Side-chain swaps in a minibinder against a DOMON-like domain

The target was a bacterial DOMON-like domain-containing protein.

Target sequence: MLVHKLREFEGLYDDEFQIQAGFSQQDVSYRLEFRLSGPLEKLLIPPKAQAPRFRDELWKRTCFEAFLGNKDSDAYWEFNFSPSRDWAIYRFKSYRERIEIDQLELIDLVIQQERYPGDLILKIDIKPKDLFKVDRVGLTTVLEHASQKTSYWALTHAREKPDFHAPESLIVSNF

Starting minibinder sequence: MTKEEVFKAANIVQRYLMRKGGAKKRKKAEENIKKLKESDNELARELGEALEKALAAENPDNEEFLLALMEFIMSDDDQ

Predicted complex (target, then binder):
């Protein structure tokens, strides 16, 4: 199991908000957990959708993300998870080179959301039909603040601007 | 303890570790660790033990704490 605290790109919000994220895999399934803690009223958090579905551009709002790949390939998956429980799934053959996929043919995904005073929890179960073993992982979050500022949180930040797709931002391990 | 009560206690300790705040705030953090360690929930007690170690080490990123937190999150003890 991978478990880490995420770091805000500029370090401006680290004493106000905390984000922990976890990743684990079984033979043919993955689990992700995100915990956001802090003054949630200072954030713009999408409300729960009645019928969660694919939505494009979820990253324009508060959004939790996972990048799943293998050390022997440049290809990877990007998953976006909204607090609304809407999702998006993208496939890349290499750094930011997206290819078209039929998400519903390839991956089953379930998002559970729990909210408490000062805490927002996402638990995600991913059941790919034919995914390979994962040994490269990026865990990230975009927070939209009520002040209209956006903060970017990741395991690591290796570039001069936030870049969740950067290969240096993914951890390679035997998960 | 409920999940809400556990998270509230953990947040108080985490905020102290991140910001400090003097003897009053430290005492509050210690009281919440004690509350967790006295819980009838095993995972909450383990989280309290891990937070105590994190407090002693002055390390908000203590690995044992992070693991205990995620184990508590994965549990279904608020049924």
């Amino acid at each position: 199991m991978l478990v880490h605290k995420l770091r805000e790109f500029e370090g401006l919000y680290d004493d106000e908000f905390q984000i922990q994220a976890g990743f684990s895999q079984q033979d043919v399934s993955y689990r992700l957990e995100f915990r956001l803690s802090g003054p949630l009223e200072k954030l713009l958090i999408p409300p729960k959708a009645q019928a969660p579905r694919f939505r494009d551009e979820l990253w324009k709002r508060t959004c939790f993300e996972a990048f799943l790949g293998n050390k022997d390939s440049d290809a990877y998956w990007e998953f976006n998870f909204s607090p609304s429980r809407d999702w998006a799934i993208y496939r890349f053959k290499s750094y930011r080179e997206r290819i078209e996929i039929d998400q519903l043919e390839l991956i089953d995904l379930v998002i559970q959301q729990e909210r408490y005073p000062g805490d927002l929890i996402l638990k995600i179960d991913i059941k790919p039909k034919d995914l390979f073993k994962v040994d490269r992982v990026g865990l990230t979050t975009v927070l939209e603040h009520a002040s209209q500022k956006t903060s970017y949180w990741a395991l690591t930040h290796a570039r001069e601007k936030p870049d969740f797709h950067a290969p240096e931002s993914l951890i390679v391990s035997n998960f | 303890m409920t999940k809400e009560e556990v998270f509230k206690a953990a947040n108080i300790v985490q905020r102290y570790l991140m910001r400090k705040g003097g003897a009053k705030k430290r005492k509050k953090a210690e009281e919440n660790i004690k509350k967790l360690k006295e819980s009838d929930n095993e995972l909450a007690r383990e989280l309290g033990e891990a937070l105590e170690k994190a407090l002693a080490a002055e390390n908000p990123d203590n690995e044992e704490f992070l693991l205990a937190l995620m184990e508590f999150i994965m549990s279904d003890d608020d049924q």

Every structure and every effect on binding described here was predicted by computer, and none was measured.

1. The first mutant was F7I/M18N, both swaps in the binder's helix 1. Phe7 had rested against the target's Tyr116, Asp119 and Ile121, and Met18 against its Gln18. The predicted binding call was a loss, so the starting design remained the parent sequence. Ile7 kept Tyr116 and Asp119 but no longer reached Ile121, Asn18 only grazed the target, and neighbouring contacts shifted. Both side chains were probably too short to cover the same surface.

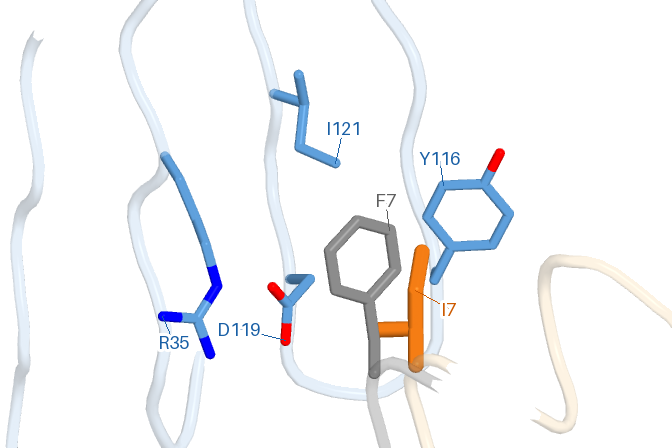
F7I, with the old side chain gray, the new one orange, and target residues Arg35, Tyr116, Asp119 and Ile121 blue. Dashes in these pictures mark polar contacts in a single prediction; the discussion ignores those that don't recur across predictions.

2. In E4A/L69Y, the binder gave up Glu4, which had touched the target's Pro117, and Leu69 of helix 4, which had lain against its Gln20 and Arg35. As for predicted binding, the pair hurt it badly. No reliable pose emerged, so there were no new contacts to read. Tyrosine may have been too bulky for the leucine's place.

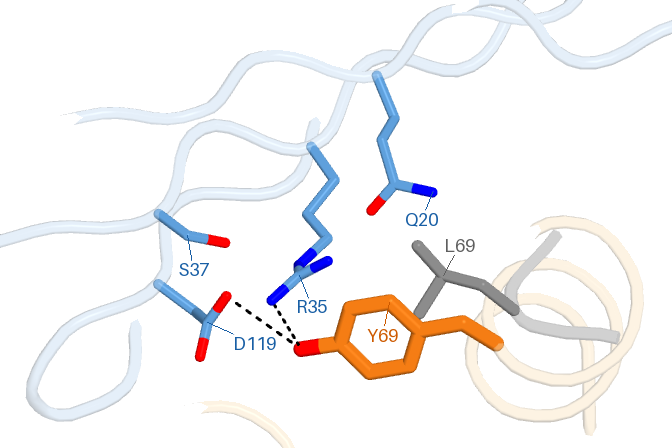
L69Y beside target residues Gln20, Arg35, Ser37 and Asp119.

3. F7H/M18R/L66M changed the binder's ring beside target Tyr116, its methionine on target Gln18, and a helix 4 leucine on target His4. With these swaps, modelled binding weakened sharply. The binder could not be placed with confidence. Putting polar side chains at two hydrophobic contacts may have undermined the packing of helix 1.

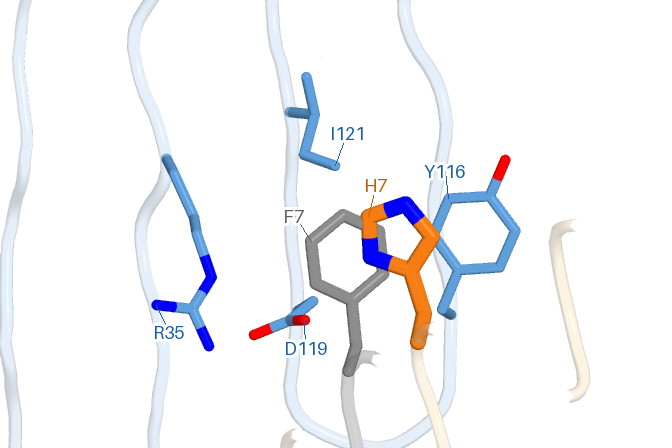
F7H beside target residues Arg35, Tyr116, Asp119 and Ile121.

4. F7I/Q14L replaced the same ring along with binder Gln14, which had hydrogen-bonded to the target's Arg35. This mutant was expected to lose a great deal of affinity. Its position on the target was uncertain. Since Ile7 had still allowed docking in the first mutant, suspicion fell on Leu14, whose side chain could not accept a hydrogen bond from arginine.

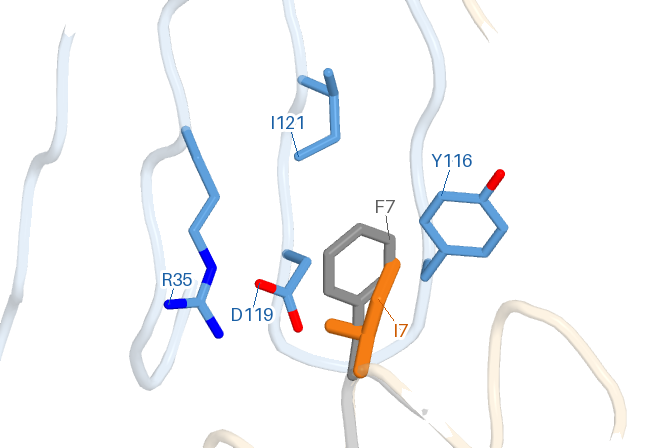
F7I laid onto the parent's pose, near target Arg35, Tyr116, Asp119 and Ile121.

5. M18N/N59D/L69D altered binder Met18, on target Gln18; binder Asn59, a loop residue with no consistent partner; and binder Leu69, on target Gln20 and Arg35. Computed affinity showed a steep decline from the parent sequence. No dependable complex was found. Aspartate might in principle have paired with arginine, but it was perhaps too short, and too costly to strip of water, to replace leucine.

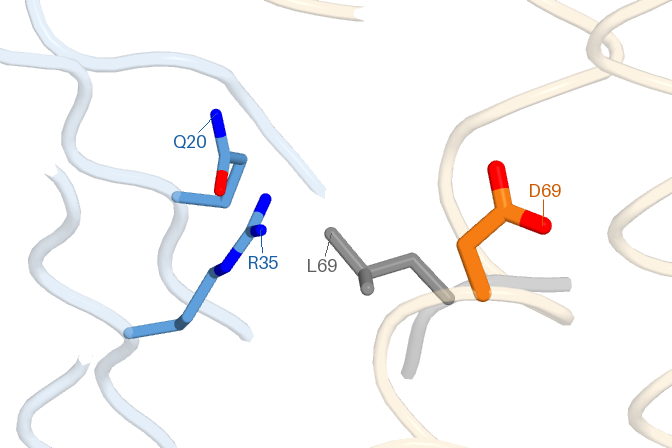
L69D laid onto the parent's pose, near target Gln20 and Arg35.

6. K3Q/E4L/R19Y changed both ends of the binder's helix 1. Lys3 had formed a salt bridge with target Glu114 and leaned on Tyr116, Glu4 had touched target Pro117, and Arg19 had met target Asp15. The predicted call was a large loss of binding. No clear pose resulted. Removing positive charges that faced acidic target residues was one plausible cause.

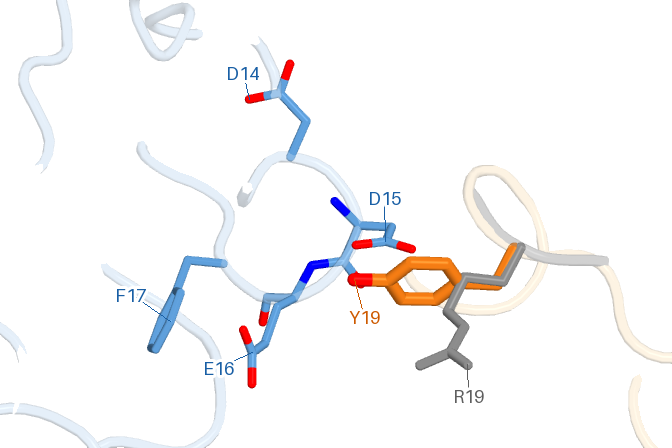
R19Y laid onto the parent's pose, near target Asp14, Asp15, Glu16 and Phe17.

7. K3I/F7A/N11T ran along one face of helix 1, replacing the lysine paired with target Glu114, the ring on target Tyr116, and Asn11, which had hydrogen-bonded to target Arg35 and Asp119. Turning to the prediction, the combination hurt binding severely. The binder found no convincing placement, probably because a salt bridge, aromatic packing and hydrogen bonds were disturbed together.

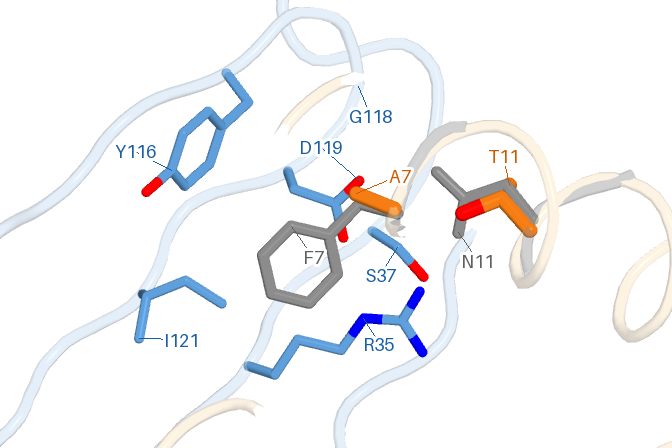
F7A/N11T laid onto the parent's pose, near target Arg35, Tyr116, Asp119 and Ile121.

8. In A10T/Q14M/M70K, binder Ala10 had brushed the target's Arg35 and Gln14 had bonded to it, while Met70 in helix 4 had covered target Val3, Gln20 and Ala21. With these swaps, predicted binding weakened greatly. There was no trustworthy pose to inspect. Lysine may have brought a charge onto a largely nonpolar patch, while methionine could hardly replace glutamine's hydrogen bond.

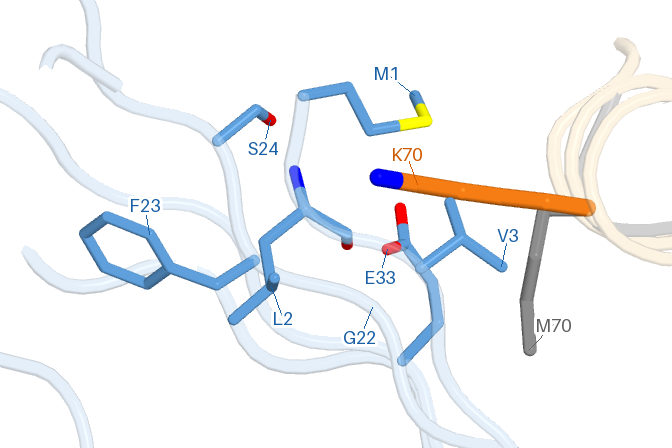
M70K laid onto the parent's pose, near target Met1, Val3, Gly22 and Glu33.

9. E4A/R19K/L66Y replaced binder Glu4, Arg19 and Leu66, which had touched the target's Pro117, Asp15 and His4, respectively. The mutant was predicted to gain affinity, and it became the parent sequence. Ala4 sat against target Tyr116, and Lys19 kept Asp15 while adding a hydrogen bond to its backbone. Tyr66 spread across target Val3, Lys5 and Gln20, although binder Leu69 let go of Gln20. A flat ring with a polar tip seemed well suited to that mixed strand surface, but no swap could be credited alone.

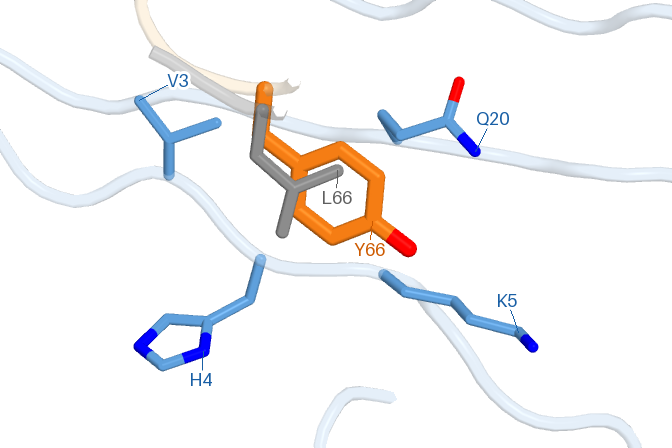
L66Y beside target residues Val3, His4, Lys5 and Gln20.

10. A4G/F65Y/I73L came next. Binder Ala4 had touched target Tyr116; in helix 4, Phe65 had skimmed target Arg35, and Ile73 had nestled against target Arg35, Ile121 and Lys123. The computed verdict on affinity was a large decline. Tyr65 gained a hydrogen bond to Arg35, and binder Gln14 gained others to target Gln20 and Ser37. However, Gly4 scarcely reached Tyr116, and Leu73 packed only against Ile121, though the backbone hydrogen bond with Lys123 survived. Lost packing, and perhaps glycine's loosening of the helix, apparently outweighed the new bonds.

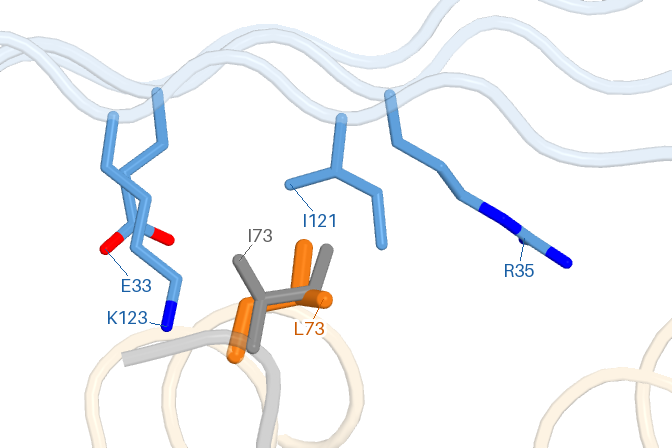
I73L beside target residues Glu33, Arg35, Ile121 and Lys123.

11. F7Q/M70F/Q79T changed the binder's ring on target Tyr116, Asp119 and Ile121, its methionine on target Val3, Gln20 and Ala21, and its last residue, which had no lasting contact. The modelled binding call was a heavy loss. The pose was unresolved. Given the earlier mutants that lacked Phe7, glutamine there was a natural suspect, though the swaps could not be separated.

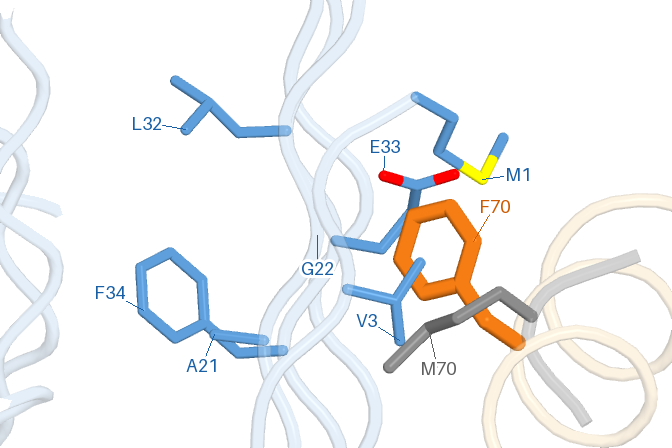
M70F laid onto the parent's pose, near target Met1, Val3, Ala21, Gly22 and Glu33.

12. F7Y/N11F added a hydroxyl to the binder's ring beside target Tyr116 and replaced the asparagine bonded to target Arg35 and Asp119. As for binding, the pair was predicted to do it great harm. Tyr7 preserved the ring's packing and added a backbone hydrogen bond with Arg35. Phe11 lay against target Gln18 and Ser37, without the asparagine's hydrogen bonds. Their loss seemed the likelier cause, since a phenyl ring could not supply them to those charged partners.

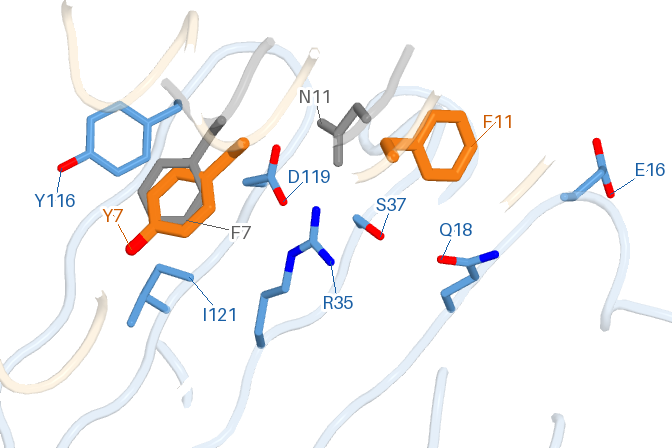
F7Y/N11F among target residues Gln18, Arg35, Ser37, Tyr116, Asp119 and Ile121.

13. M70F/M74R replaced two methionines in the binder's helix 4. Met70 had covered target Val3, Gln20 and Ala21, and Met74 had rested on target Arg31 and Glu33. With this pair, predicted binding improved, and both swaps joined the parent sequence. Phe70 kept the old partners and extended to target Met1, Gly22, Glu33 and Arg35. Arg74 formed a salt bridge with Glu33, hydrogen-bonded to target Ser24 and touched Met1, despite the like charge of Arg31 nearby. The ring probably filled space above the glycine while arginine complemented the acid. M70F had also appeared in mutant 11, so its companions evidently mattered.

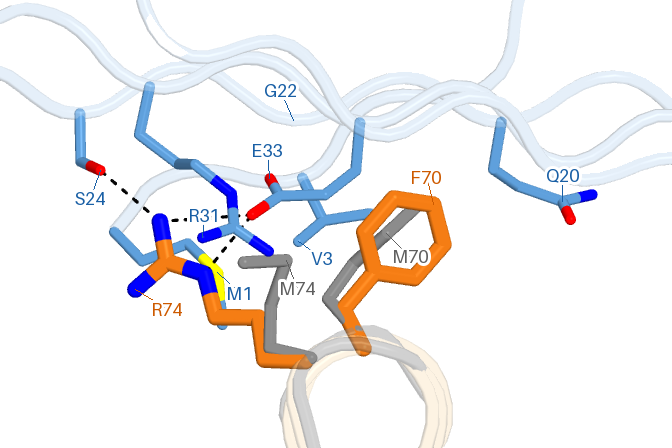
M70F/M74R among target residues Met1, Val3, Gln20, Gly22, Ser24, Arg31 and Glu33.

14. In R15E/K19M/F70L, binder Arg15 of helix 1 had hydrogen-bonded to the backbone of target Asp15 and Glu16, Lys19 had touched that aspartate, and Phe70 had covered the patch around target Gly22. Predicted affinity fell far below that of the parent sequence. No credible pose remained. Glutamate may have repelled the acidic loop just as the lysine's charge vanished, and leucine offered less surface than the ring.

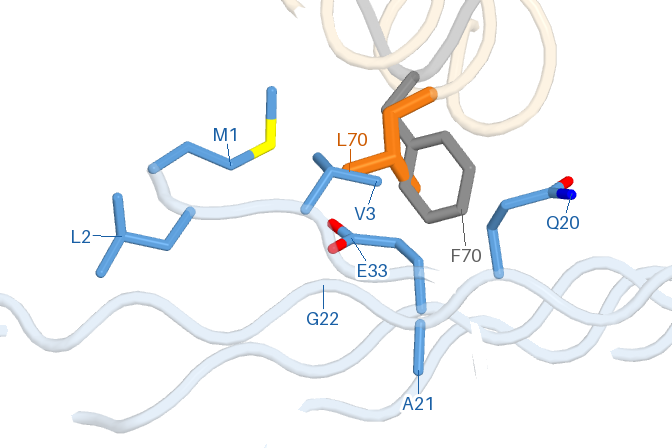
F70L laid onto the parent's pose, near target Met1, Val3, Gln20, Gly22 and Glu33.

15. N11K/Q14W/K19H replaced the binder's two amides bonded to target Arg35, along with its lysine on target Asp15. The computed call was a major loss of binding. The model did not settle on a complex. Lysine could have been repelled by Arg35, and tryptophan could have crowded it.

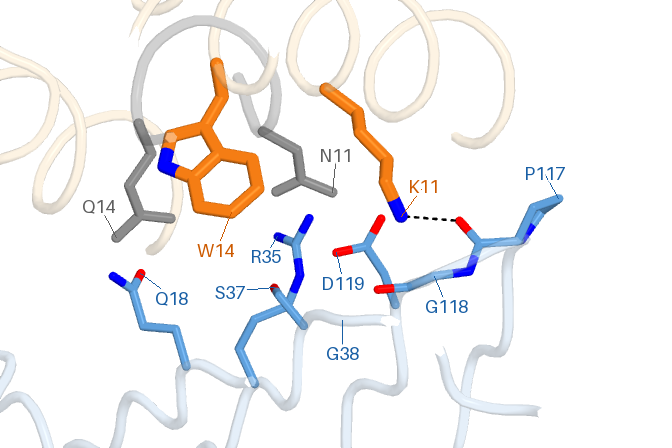
N11K/Q14W beside target residues Gln18, Arg35, Ser37 and Asp119.

16. F7I/K19R/F70R exchanged the binder's rings on the target's Tyr116 and Gly22 patches and restored arginine opposite target Asp15. In the prediction, this hurt binding severely. The binder adopted another pose, with Ile7 and Arg19 making only glancing contact. Arg70 lay against target Leu44 and the like-charged Arg61, and formed a salt bridge with target Glu144. The move suggested that the rings had helped anchor the original arrangement.

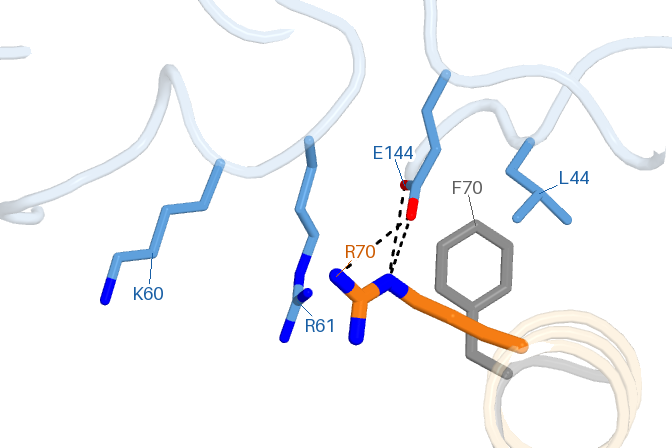
F70R with the parent laid onto the mutant's pose, near target Leu44, Lys60, Arg61 and Glu144.

17. A4V/L69I/F70H changed binder Ala4, by then only brushing target Tyr116; Leu69, on target Arg35; and Phe70, over target Val3, Gly22 and their neighbours. With these swaps, expected binding weakened markedly. No pose could be assigned with confidence. Histidine was perhaps too small and polar for the patch, and the two beta-branched residues may have suited their helices less well.

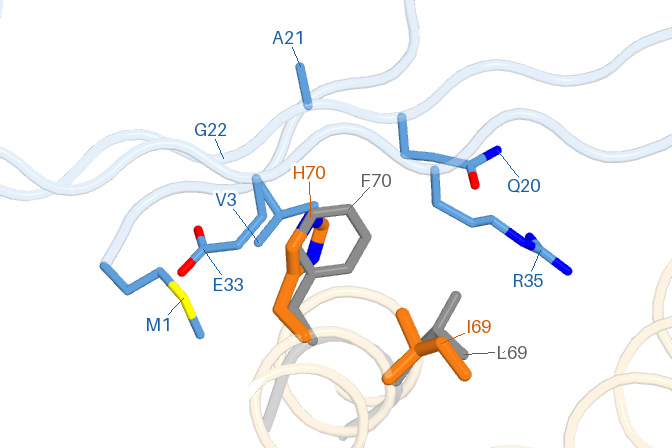
L69I/F70H laid onto the parent's pose, near target Val3, Gln20, Gly22, Glu33 and Arg35.

18. F7Y/L69I altered the binder's ring on target Tyr116, Asp119 and Ile121 and its leucine on target Arg35. The mutant was predicted to lose much of its affinity. It docked differently, with both new side chains against target Leu2 and His4; Tyr7 also hydrogen-bonded to His4 and touched target Phe175. Tyr7 had stayed in place in mutant 12, which pointed tentatively to isoleucine's branching, but the contacts did not explain the move.

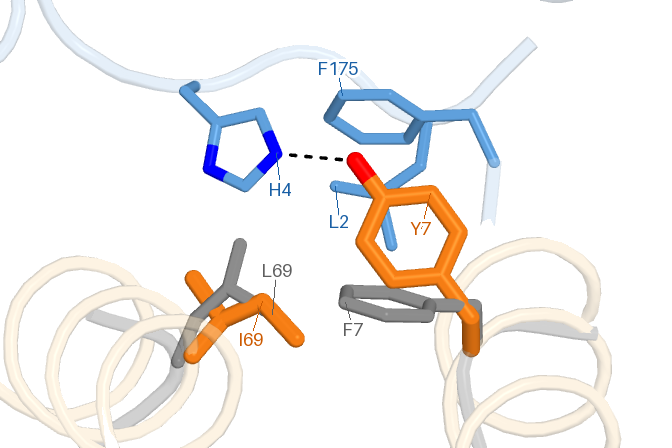
F7Y/L69I with the parent laid onto the mutant's pose, near target Leu2, His4 and Phe175.

The best design overall was mutant 13, carrying E4A/R19K/L66Y/M70F/M74R. It was predicted to bind far better than the starting design, and its interface was modelled with confidence.

Final sequence: MTKAEVFKAANIVQRYLMKKGGAKKRKKAEENIKKLKESDNELARELGEALEKALAAENPDNEEFYLALFEFIRSDDDQ

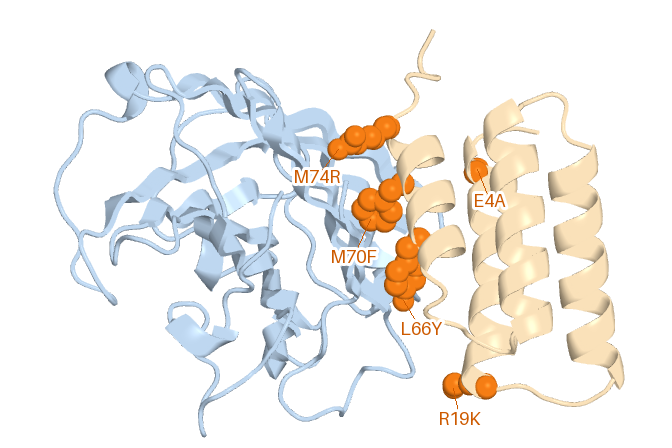
The final complex, with the target pale blue, the binder pale orange, and side chains that differ from the start as orange spheres.

The predictions favored two helices laid across the target's strands, and most of the retained swaps were in helix 4. There they favored broad aromatic side chains, with binder Tyr66 over target Val3, Lys5 and Gln20, and Phe70 over the patch around target Gly22. Binder Arg74 paired with target Glu33, while Leu69 and Ile73 supplied aliphatic packing against target Arg35.

In helix 1, they favored Phe7 against target Tyr116 and Ile121, and the amides Asn11 and Gln14 as hydrogen-bond partners for target Arg35. Complementary charges lined the edges: binder Lys3 met target Glu114, binder Arg15 and Lys19 faced the target's acidic loop around Asp15, and Asp61 in a binder loop met target Lys5.

The predictions disfavored mutants that replaced binder Phe7 or those amides, removed the edge lysines' charge, reshaped Leu69 or Ile73 even into an isomer, or put leucine, histidine or a positive charge at position 70. Extra hydrogen bonds did not rescue a mutant that had lost packing. Because every mutant combined swaps, each of these single-position preferences remained an inference.